# Side-chain choices in an antibody against a frog THD protein

The target is a protein from Neobatrachia frogs that contains a TNF homology domain (THD). The binder is an antibody Fv, numbered sequentially along each chain.

Target sequence: MCSTATRGSRRNTLEWRSEDDVAFIQKMEQPMSTTLVAPRPGLYYIYCQVGFVGTDTHLLLLSQVLTWDEATNQNVSLILGTESVSAPPWRASLTLGGLVHLQGEQRLYVHVSHPQFVDYSEGKTFFGVIKIS

Starting Fv: VH: EVQLQESGAELVRPGTSVKMSCKAAGYTFTDYDLGWVKQRPGHGLEWIGDIDIDKGEANYNEKFKGKATLTADTSSSTAYMQLSSLTSEDSALYYCARDSYRSGTLLGYWGQGTLVTVSA VL: DIVMTQSPASLSASVGETVTITCRASENIYIFLTWYQQKQGKSPQLLVYNANELAEGVPSRFSGSGSGTQFSLKINSLQPEDFGSYYCQHENIFFATFGTGTKLEIK

Predicted complex (target, then binder):
Amino acid sequence: MCSTATRGSRRNTLEWRSEDDVAFIQKMEQPMSTTLVAPRPGLYYIYCQVGFVGTDTHLLLLSQVLTWDEATNQNVSLILGTESVSAPPWRASLTLGGLVHLQGEQRLYVHVSHPQFVDYSEGKTFFGVIKIS
Amino acid sequence: EVQLQESGAELVRPGTSVKMSCKAAGYTFTDYDLGWVKQRPGHGLEWIGDIDIDKGEANYNEKFKGKATLTADTSSSTAYMQLSSLTSEDSALYYCARDSYRSGTLLGYWGQGTLVTVSA
Amino acid sequence: DIVMTQSPASLSASVGETVTITCRASENIYIFLTWYQQKQGKSPQLLVYNANELAEGVPSRFSGSGSGTQFSLKINSLQPEDFGSYYCQHENIFFATFGTGTKLEIK
Repeated sequence: MCSTATRGSRRNTLEWRSEDDVAFIQKMEQPMSTTLVAPRPGLYYIYCQVGFVGTDTHLLLLSQVLTWDEATNQNVSLILGTESVSAPPWRASLTLGGLVHLQGEQRLYVHVSHPQFVDYSEGKTFFGVIKIS
Repeated sequence: EVQLQESGAELVRPGTSVKMSCKAAGYTFTDYDLGWVKQRPGHGLEWIGDIDIDKGEANYNEKFKGKATLTADTSSSTAYMQLSSLTSEDSALYYCARDSYRSGTLLGYWGQGTLVTVSA
Repeated sequence: DIVMTQSPASLSASVGETVTITCRASENIYIFLTWYQQKQGKSPQLLVYNANELAEGVPSRFSGSGSGTQFSLKINSLQPEDFGSYYCQHENIFFATFGTGTKLEIK
């Protein structure tokens, strides 16, 4: 399943639109624009790229894929990346990927440090999840 | 320029409901979320919830689910909060606040507060 | 649920002094901490976000630092307008939580 960001965010959490013609086989549920849900337990490959563009000096950019742990009522970071930018104008891409065991009904979302700098140009910011097993 | 004008003080009886308003001016109302914050003397600030004005969707602090209801009327650029089943614990100053960066998290613009006093 | 604990609960200082207020999160919140200032009789105002980034119009005598579970707000050379209450805050996609608050008073 492949999702591209739409302009907008909630609590530093990016909003997504599924690619209809690409996301046919590996169904994920999307109950909210910010959230993808793994309906069944299993091993998943998660991939996320967040592009950033800006003119501010000396920032630490952070993006992460979070899940909500119902048992502890807490967010858990599954994959996290950081990048320092210093001299304007700058562009950055935080590309994250990894294999993760998920429980059924587990919510996934992407959290960033600077949603105002996210690059929504085609191919710059996307989020996808593939069930392996 | 950005202005959030809250409704006036309320003196109400226990067990009743109260509905307060937050009228927005100086910006496009549907472009930003609005949050609501409770402040009791000696208890600091408590987040009640926020509402996505464009979608009409609200998120609530679990403590306030069933107590608070957030709504908005885009035609009048006004957000509302209703508190139900009032008790003395609900006596407080209630703020509405708007996000600075369209992130829903950085409350840069605040109303003046609505004082609610629950008295038997 | 995350608990945000500030210390001290109250602090007395003179104009011109430098003070530091701390905020502890019960779990790792990385850099996602916000500071608000509330002057007596006024609404809160945004000071710092992402732990160390000053909001628009905030004087450079304010600085934030920290990451993970430990955060600080430092005020250099206190001015009369800096007295009031200070609150840290963290939020997630579903909830926001304010710290317990620190009252800064004139000595």

The site includes the target's basic loop around Arg10 and Arg11, strands bearing Leu62, Trp68 and Leu80, and the stretch from His111 to Gln116. All structures and binding effects here are computed, and none is measured.

Each variant is compared with the parent sequence, the best design so far. Residues labelled VH or VL belong to the antibody, and all others to the target.

## Variant 1

Does VH Asp33Ser + VL Phe94Tyr strengthen or weaken the complex?

Result: It is predicted to weaken it. In the parent, VH Asp33 grazes Arg10, while VL Phe94 rests against Trp68 and Arg107. The variant has no reliable pose. Removing an acid near arginine or adding a hydroxyl to a packed ring could each be responsible.

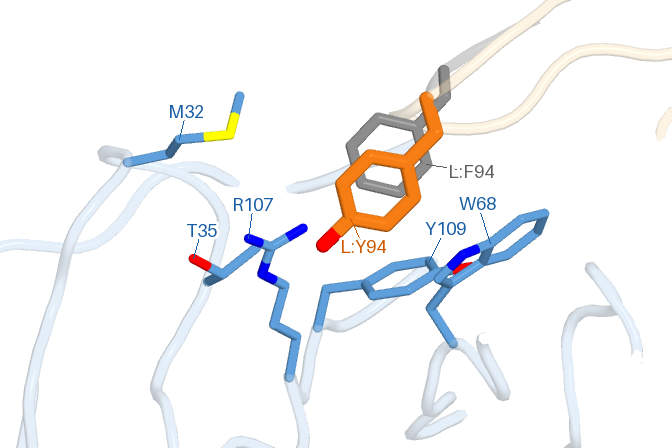
VL Phe94Tyr near Trp68 and Arg107, with the old side chain gray, the new one orange and target residues blue. These views use one predicted model apiece and draw its polar contacts as dashes; some don't hold up in repeat predictions, and the text doesn't count them.

## Variant 2

What's the verdict on VL Glu91Asp + Ile93Val?

Result: Unfavourable, with much weaker predicted binding. In CDR-L3, VL Glu91 lies against Arg11, and VL Ile93 against Thr13, Thr34 and Tyr109. Each substitution removes a carbon, perhaps leaving these contacts out of reach, but the variant cannot be placed with confidence.

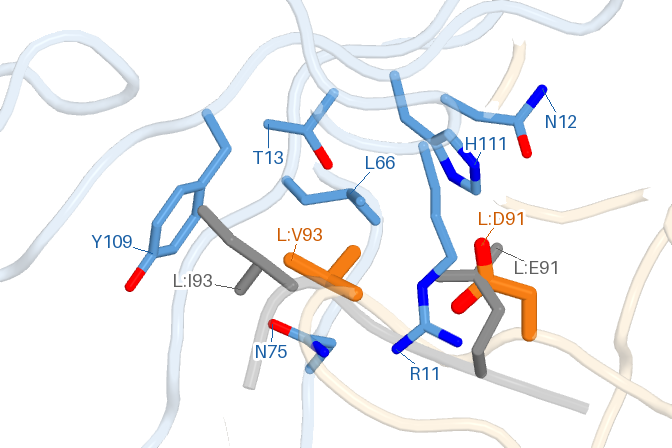
VL Glu91Asp + Ile93Val near Arg11, Thr13 and Tyr109.

## Variant 3

After VH Gly104Ser + VL Ala96Ile, does predicted binding go down?

Result: No, it goes up, and both substitutions enter the parent sequence. Both old residues brush Arg11. VH Ser104 lightly touches Arg11 and Asn12, while VL Ile96 makes no lasting contact.

Nearby, backbone hydrogen bonds form from VH Ser103 to Asn12 and from VL Phe94 to Arg11, and VH Asp52 no longer sits close to the like-charged Glu15. These changes may outweigh the loss of VH Thr105's hydrogen bond to Asn12 and VL Ile93's packing against Thr34. Neither substitution can be credited alone.

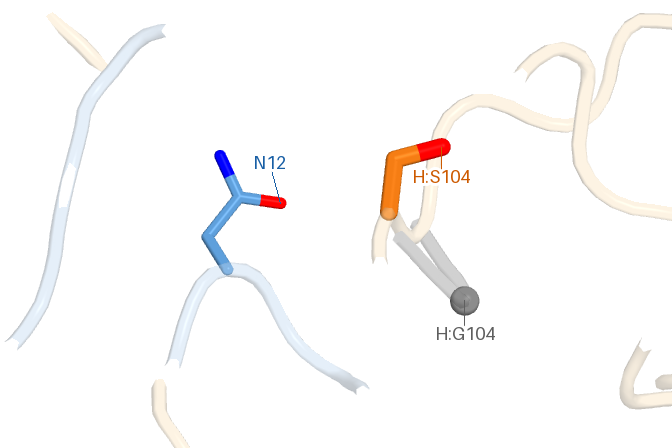
VH Gly104Ser beside Asn12, with the old binder laid onto the new pose.

## Variant 4

Does VL Ile31Phe + Phe95Thr strengthen or weaken the complex?

Result: It weakens the modelled complex greatly. The parent has nonpolar contacts between VL Ile31 and Leu62 and between VL Phe95 and Trp68. The variant enlarges the first side chain and strips the ring from the second. With no trustworthy pose, either remains a suspect.

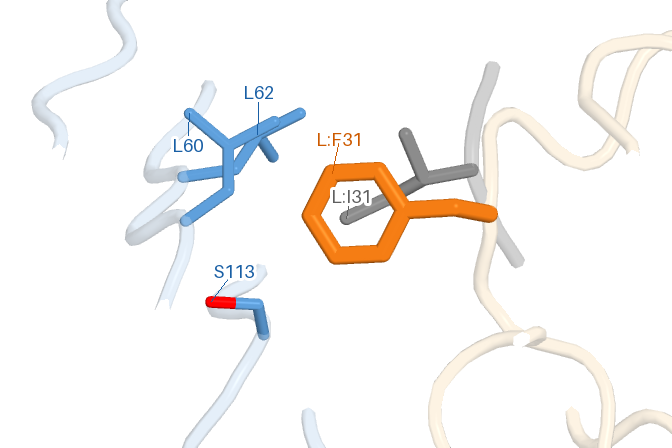
VL Ile31Phe near Leu60, Leu62 and Ser113.

## Variant 5

What's the verdict on VH Ser103Arg?

Result: Unfavourable, with weaker predicted binding. VH Ser103, in CDR-H3, hydrogen-bonds to the backbones of Ser9 and Asn12 and sits against Pro115. Arginine instead lies along Arg7, Gly8 and Ser9 and reaches Tyr120 with a hydrogen bond, while VL Phe95 loses its packing against Trp68. A long, positive side chain probably suits this basic loop less well than a small backbone partner.

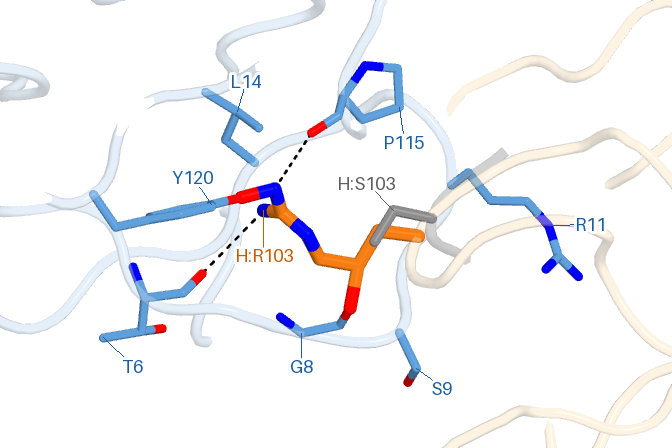
VH Ser103Arg near Gly8, Ser9, Pro115 and Tyr120.

## Variant 6

With VL Ile31Phe alone, does predicted binding go down?

Result: Yes, sharply. The isoleucine's contact with Leu62 gives way to a model with no dependable pose. This substitution is therefore damaging without VL Phe95Thr. Both side chains are hydrophobic, so the likely problem is the ring's size or shape.

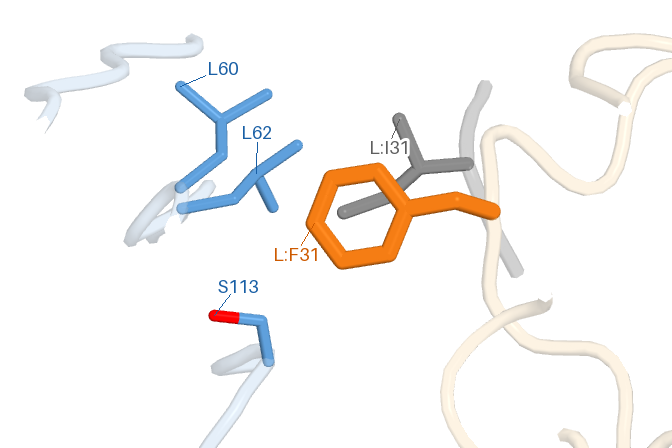
VL Ile31Phe beside Leu60, Leu62 and Ser113.

## Variant 7

Does VH Thr105Ser strengthen or weaken the complex?

Result: It is predicted to strengthen it, and serine joins the parent sequence. Threonine presses against Arg11, whereas serine only skims Asn12. Dropping the methyl group while keeping the hydroxyl may let the loops settle together more easily, though the contacts themselves do not explain the gain.

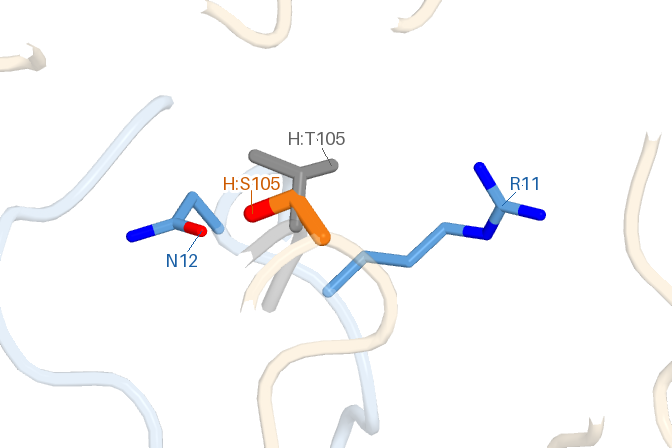
VH Thr105Ser near Arg11 and Asn12.

## Variant 8

What's the verdict on VL Asn92Asp?

Result: Unfavourable, with a large drop in predicted binding. The asparagine lightly touches Trp68 and Asn75, and aspartate retains only the latter. Elsewhere, VH Ser105 gains a hydrogen bond to Asn12 and VL Glu53 stops packing against His114. Such modest shifts hardly account for the drop. Possibly a charge that cannot donate hydrogen bonds is costly among these neutral neighbours.

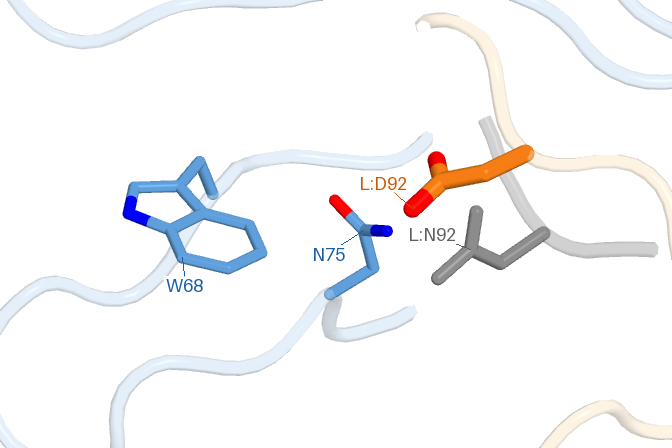
VL Asn92Asp near Trp68 and Asn75.

## Variant 9

After VH Asp52Ser + VL Glu91Asp, does predicted binding go down?

Result: Yes, a long way. VH position 52 gives up its salt bridge with Arg10, and VH Tyr101 loses its packing against Gln116. VL position 91 trades a faint touch on Asn12 for a salt bridge with Arg11, and VH Ser105 bonds to Asn12. A new salt bridge evidently does not guarantee improvement. Both variants containing VL Glu91Asp fare badly, but neither isolates it.

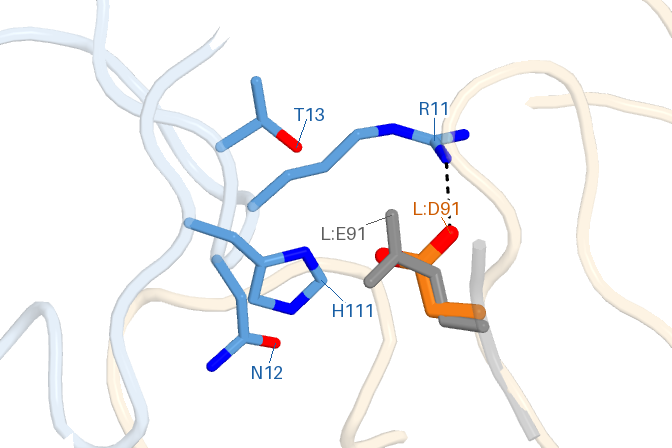
VL Glu91Asp near Arg11 and Asn12.

## Variant 10

Does VH Asp99Glu + Arg102Asn strengthen or weaken the complex?

Result: The prediction is that it weakens it. VH Asp99 has no stable contact, and the longer glutamate just reaches Ser9, Arg10 and Arg11. VH Arg102 brushes Arg7, Ser9 and Pro115, whereas asparagine bonds to Gln116 through the backbone.

VH Tyr101 gains packing against Arg10 and VL Phe94 against Arg107, but VL Asn50 loses its hydrogen bond to His114. That loss may outweigh the additions.

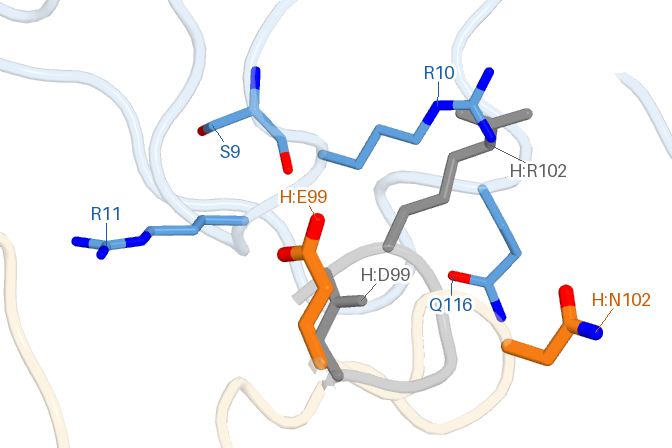
VH Asp99Glu + Arg102Asn near Ser9, Arg10, Arg11 and Gln116, with the old binder laid onto the new pose.

## Variant 11

What's the verdict on VH Asp31Trp + Tyr101Ala?

Result: Unfavourable, as predicted binding is far weaker. Neither residue at VH position 31 engages the target steadily. VH Tyr101 rests against Gln116, which alanine scarcely reaches. The salt bridge from VH Lys55 to Glu15 also disappears, although VL Phe32 gains packing against Asn12 and VL Phe94 against Arg107. Losing the tyrosine ring is a plausible cause, but the tryptophan could act indirectly.

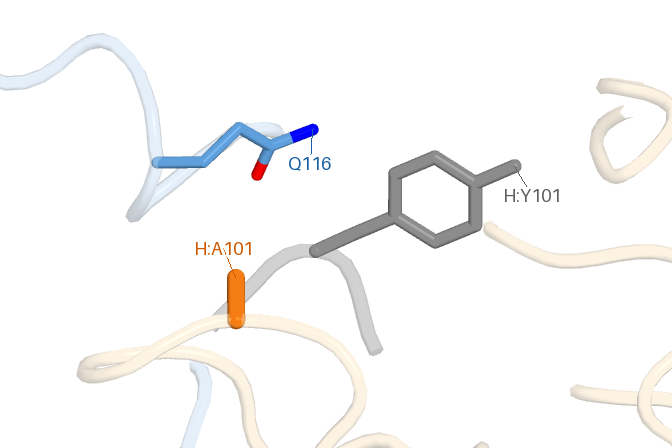
VH Tyr101Ala beside Gln116.

## Variant 12

After VH Arg102Asp + VL Phe95Pro, does predicted binding go down?

Result: Yes, steeply, and no convincing pose emerges. In this parent, VH Arg102 touches the target only lightly and VL Phe95 has no persistent contact. An acid might seem suited to nearby Arg7, but charge reversal could disturb CDR-H3, and proline could distort the CDR-L3 backbone. Their effects cannot be separated.

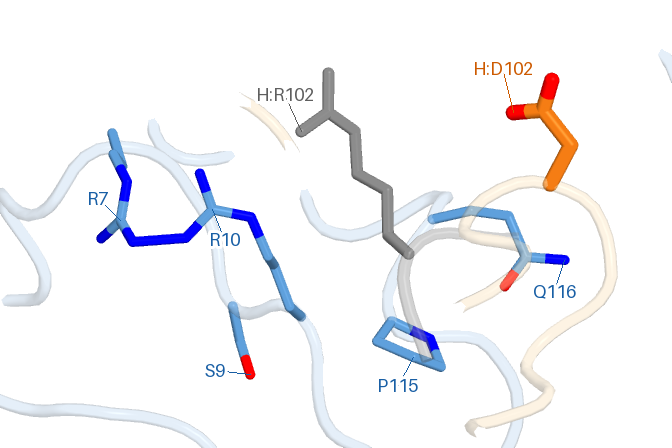
VH Arg102Asp near Arg7, Ser9 and Pro115, with the variant laid onto the earlier design's pose.

## Variant 13

Does VL Phe32His strengthen or weaken the complex?

Result: It weakens the computed complex. The phenylalanine, in CDR-L1, covers Leu62, His111, Val112 and Ser113. Histidine hydrogen-bonds to Gln64 and His111 but packs only against His111. Broad nonpolar contact seems worth more here than the new bonds, which must repay the cost of taking polar groups out of water.

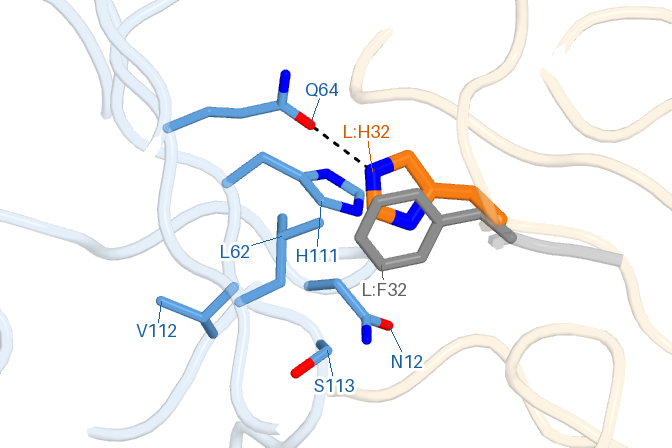
VL Phe32His near Leu62, Gln64, His111, Val112 and Ser113.

## Variant 14

What's the verdict on VH Asp31Ser + VL Glu53Tyr?

Result: Unfavourable, with much weaker binding expected. VH position 31 again has no regular contact, before or after. VL Glu53, in CDR-L2, lies against His114 and hydrogen-bonds to it. Tyrosine instead bonds to Asp56 and packs against Asp56 and Leu59, while VH Trp47 gains contact with Arg11. Leaving His114 is a likely cost, though both variants that replace VH Asp31 do poorly.

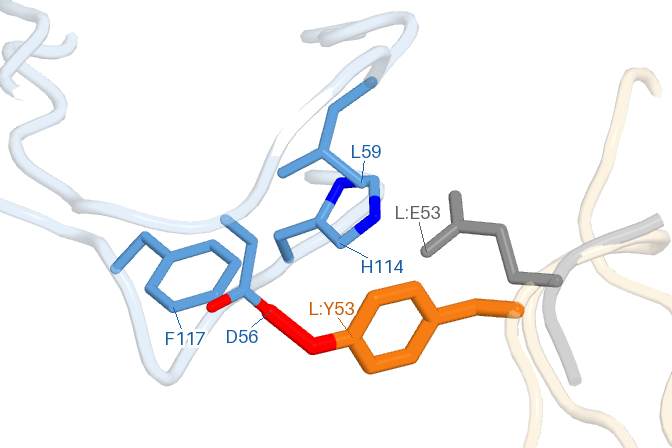
VL Glu53Tyr near Asp56, Leu59 and His114.

## Variant 15

After VH Tyr32Phe + VL Tyr30Ile, does predicted binding go down?

Result: No, it rises, and both substitutions are kept. Neither ring at VH position 32 holds a contact with the target. VL Tyr30 lies against Ser77 and Leu80, and isoleucine retains only Leu80. The salt bridge between VH Lys55 and Glu15 is lost. A compact aliphatic group may suit the leucine, but the contacts do not explain the gain or show which substitution supplies it.

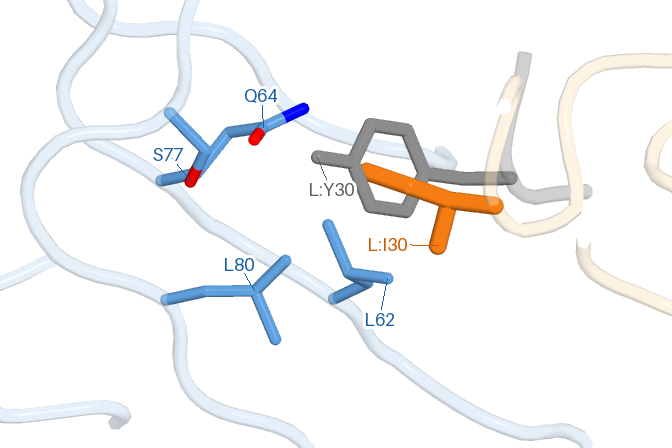
VL Tyr30Ile near Ser77 and Leu80.

## What this target wants from a binder

Variant 15 is the best design overall. It carries VH Tyr32Phe + Gly104Ser + Thr105Ser and VL Tyr30Ile + Ala96Ile. Its interface is modelled with confidence, and its predicted binding is far better than that of the starting Fv.

Final Fv: VH: EVQLQESGAELVRPGTSVKMSCKAAGYTFTDFDLGWVKQRPGHGLEWIGDIDIDKGEANYNEKFKGKATLTADTSSSTAYMQLSSLTSEDSALYYCARDSYRSSSLLGYWGQGTLVTVSA VL: DIVMTQSPASLSASVGETVTITCRASENIIIFLTWYQQKQGKSPQLLVYNANELAEGVPSRFSGSGSGTQFSLKINSLQPEDFGSYYCQHENIFFITFGTGTKLEIK

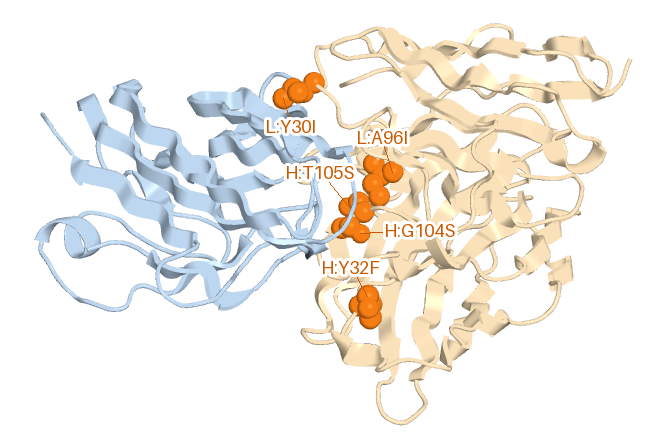
The whole final complex, with the target pale blue, the binder pale orange and side chains that differ from the start as orange spheres.

At the basic loop, the predictions favor acids and small polar residues. In the final model, VH Asp33 forms a salt bridge with Arg10, and VH Asp50 with both Arg10 and Arg11. VH Ser103 bonds to the loop's backbone and VH Ser105 to Arg11.

On the strands, they favor hydrophobic side chains of matching shape: VL Ile30 against Leu80, VL Ile31 and Phe32 against Leu62, and VL Ile93, Phe94 and Phe95 around Trp68. Neutral VL Asn92 bonds to Asn73 and Gln74. Across the site, VL Asn50 and Glu53 provide polar partners for His114, and the ring of VH Tyr101 rests against Gln116.

The clearest substitutions to avoid are those predicted to hurt on their own: VH Ser103Arg, VL Ile31Phe, VL Phe32His and VL Asn92Asp. Replacing VH Asp52, VH Tyr101, VL Glu53 or VL Glu91 also looks risky, although that evidence comes only from paired substitutions.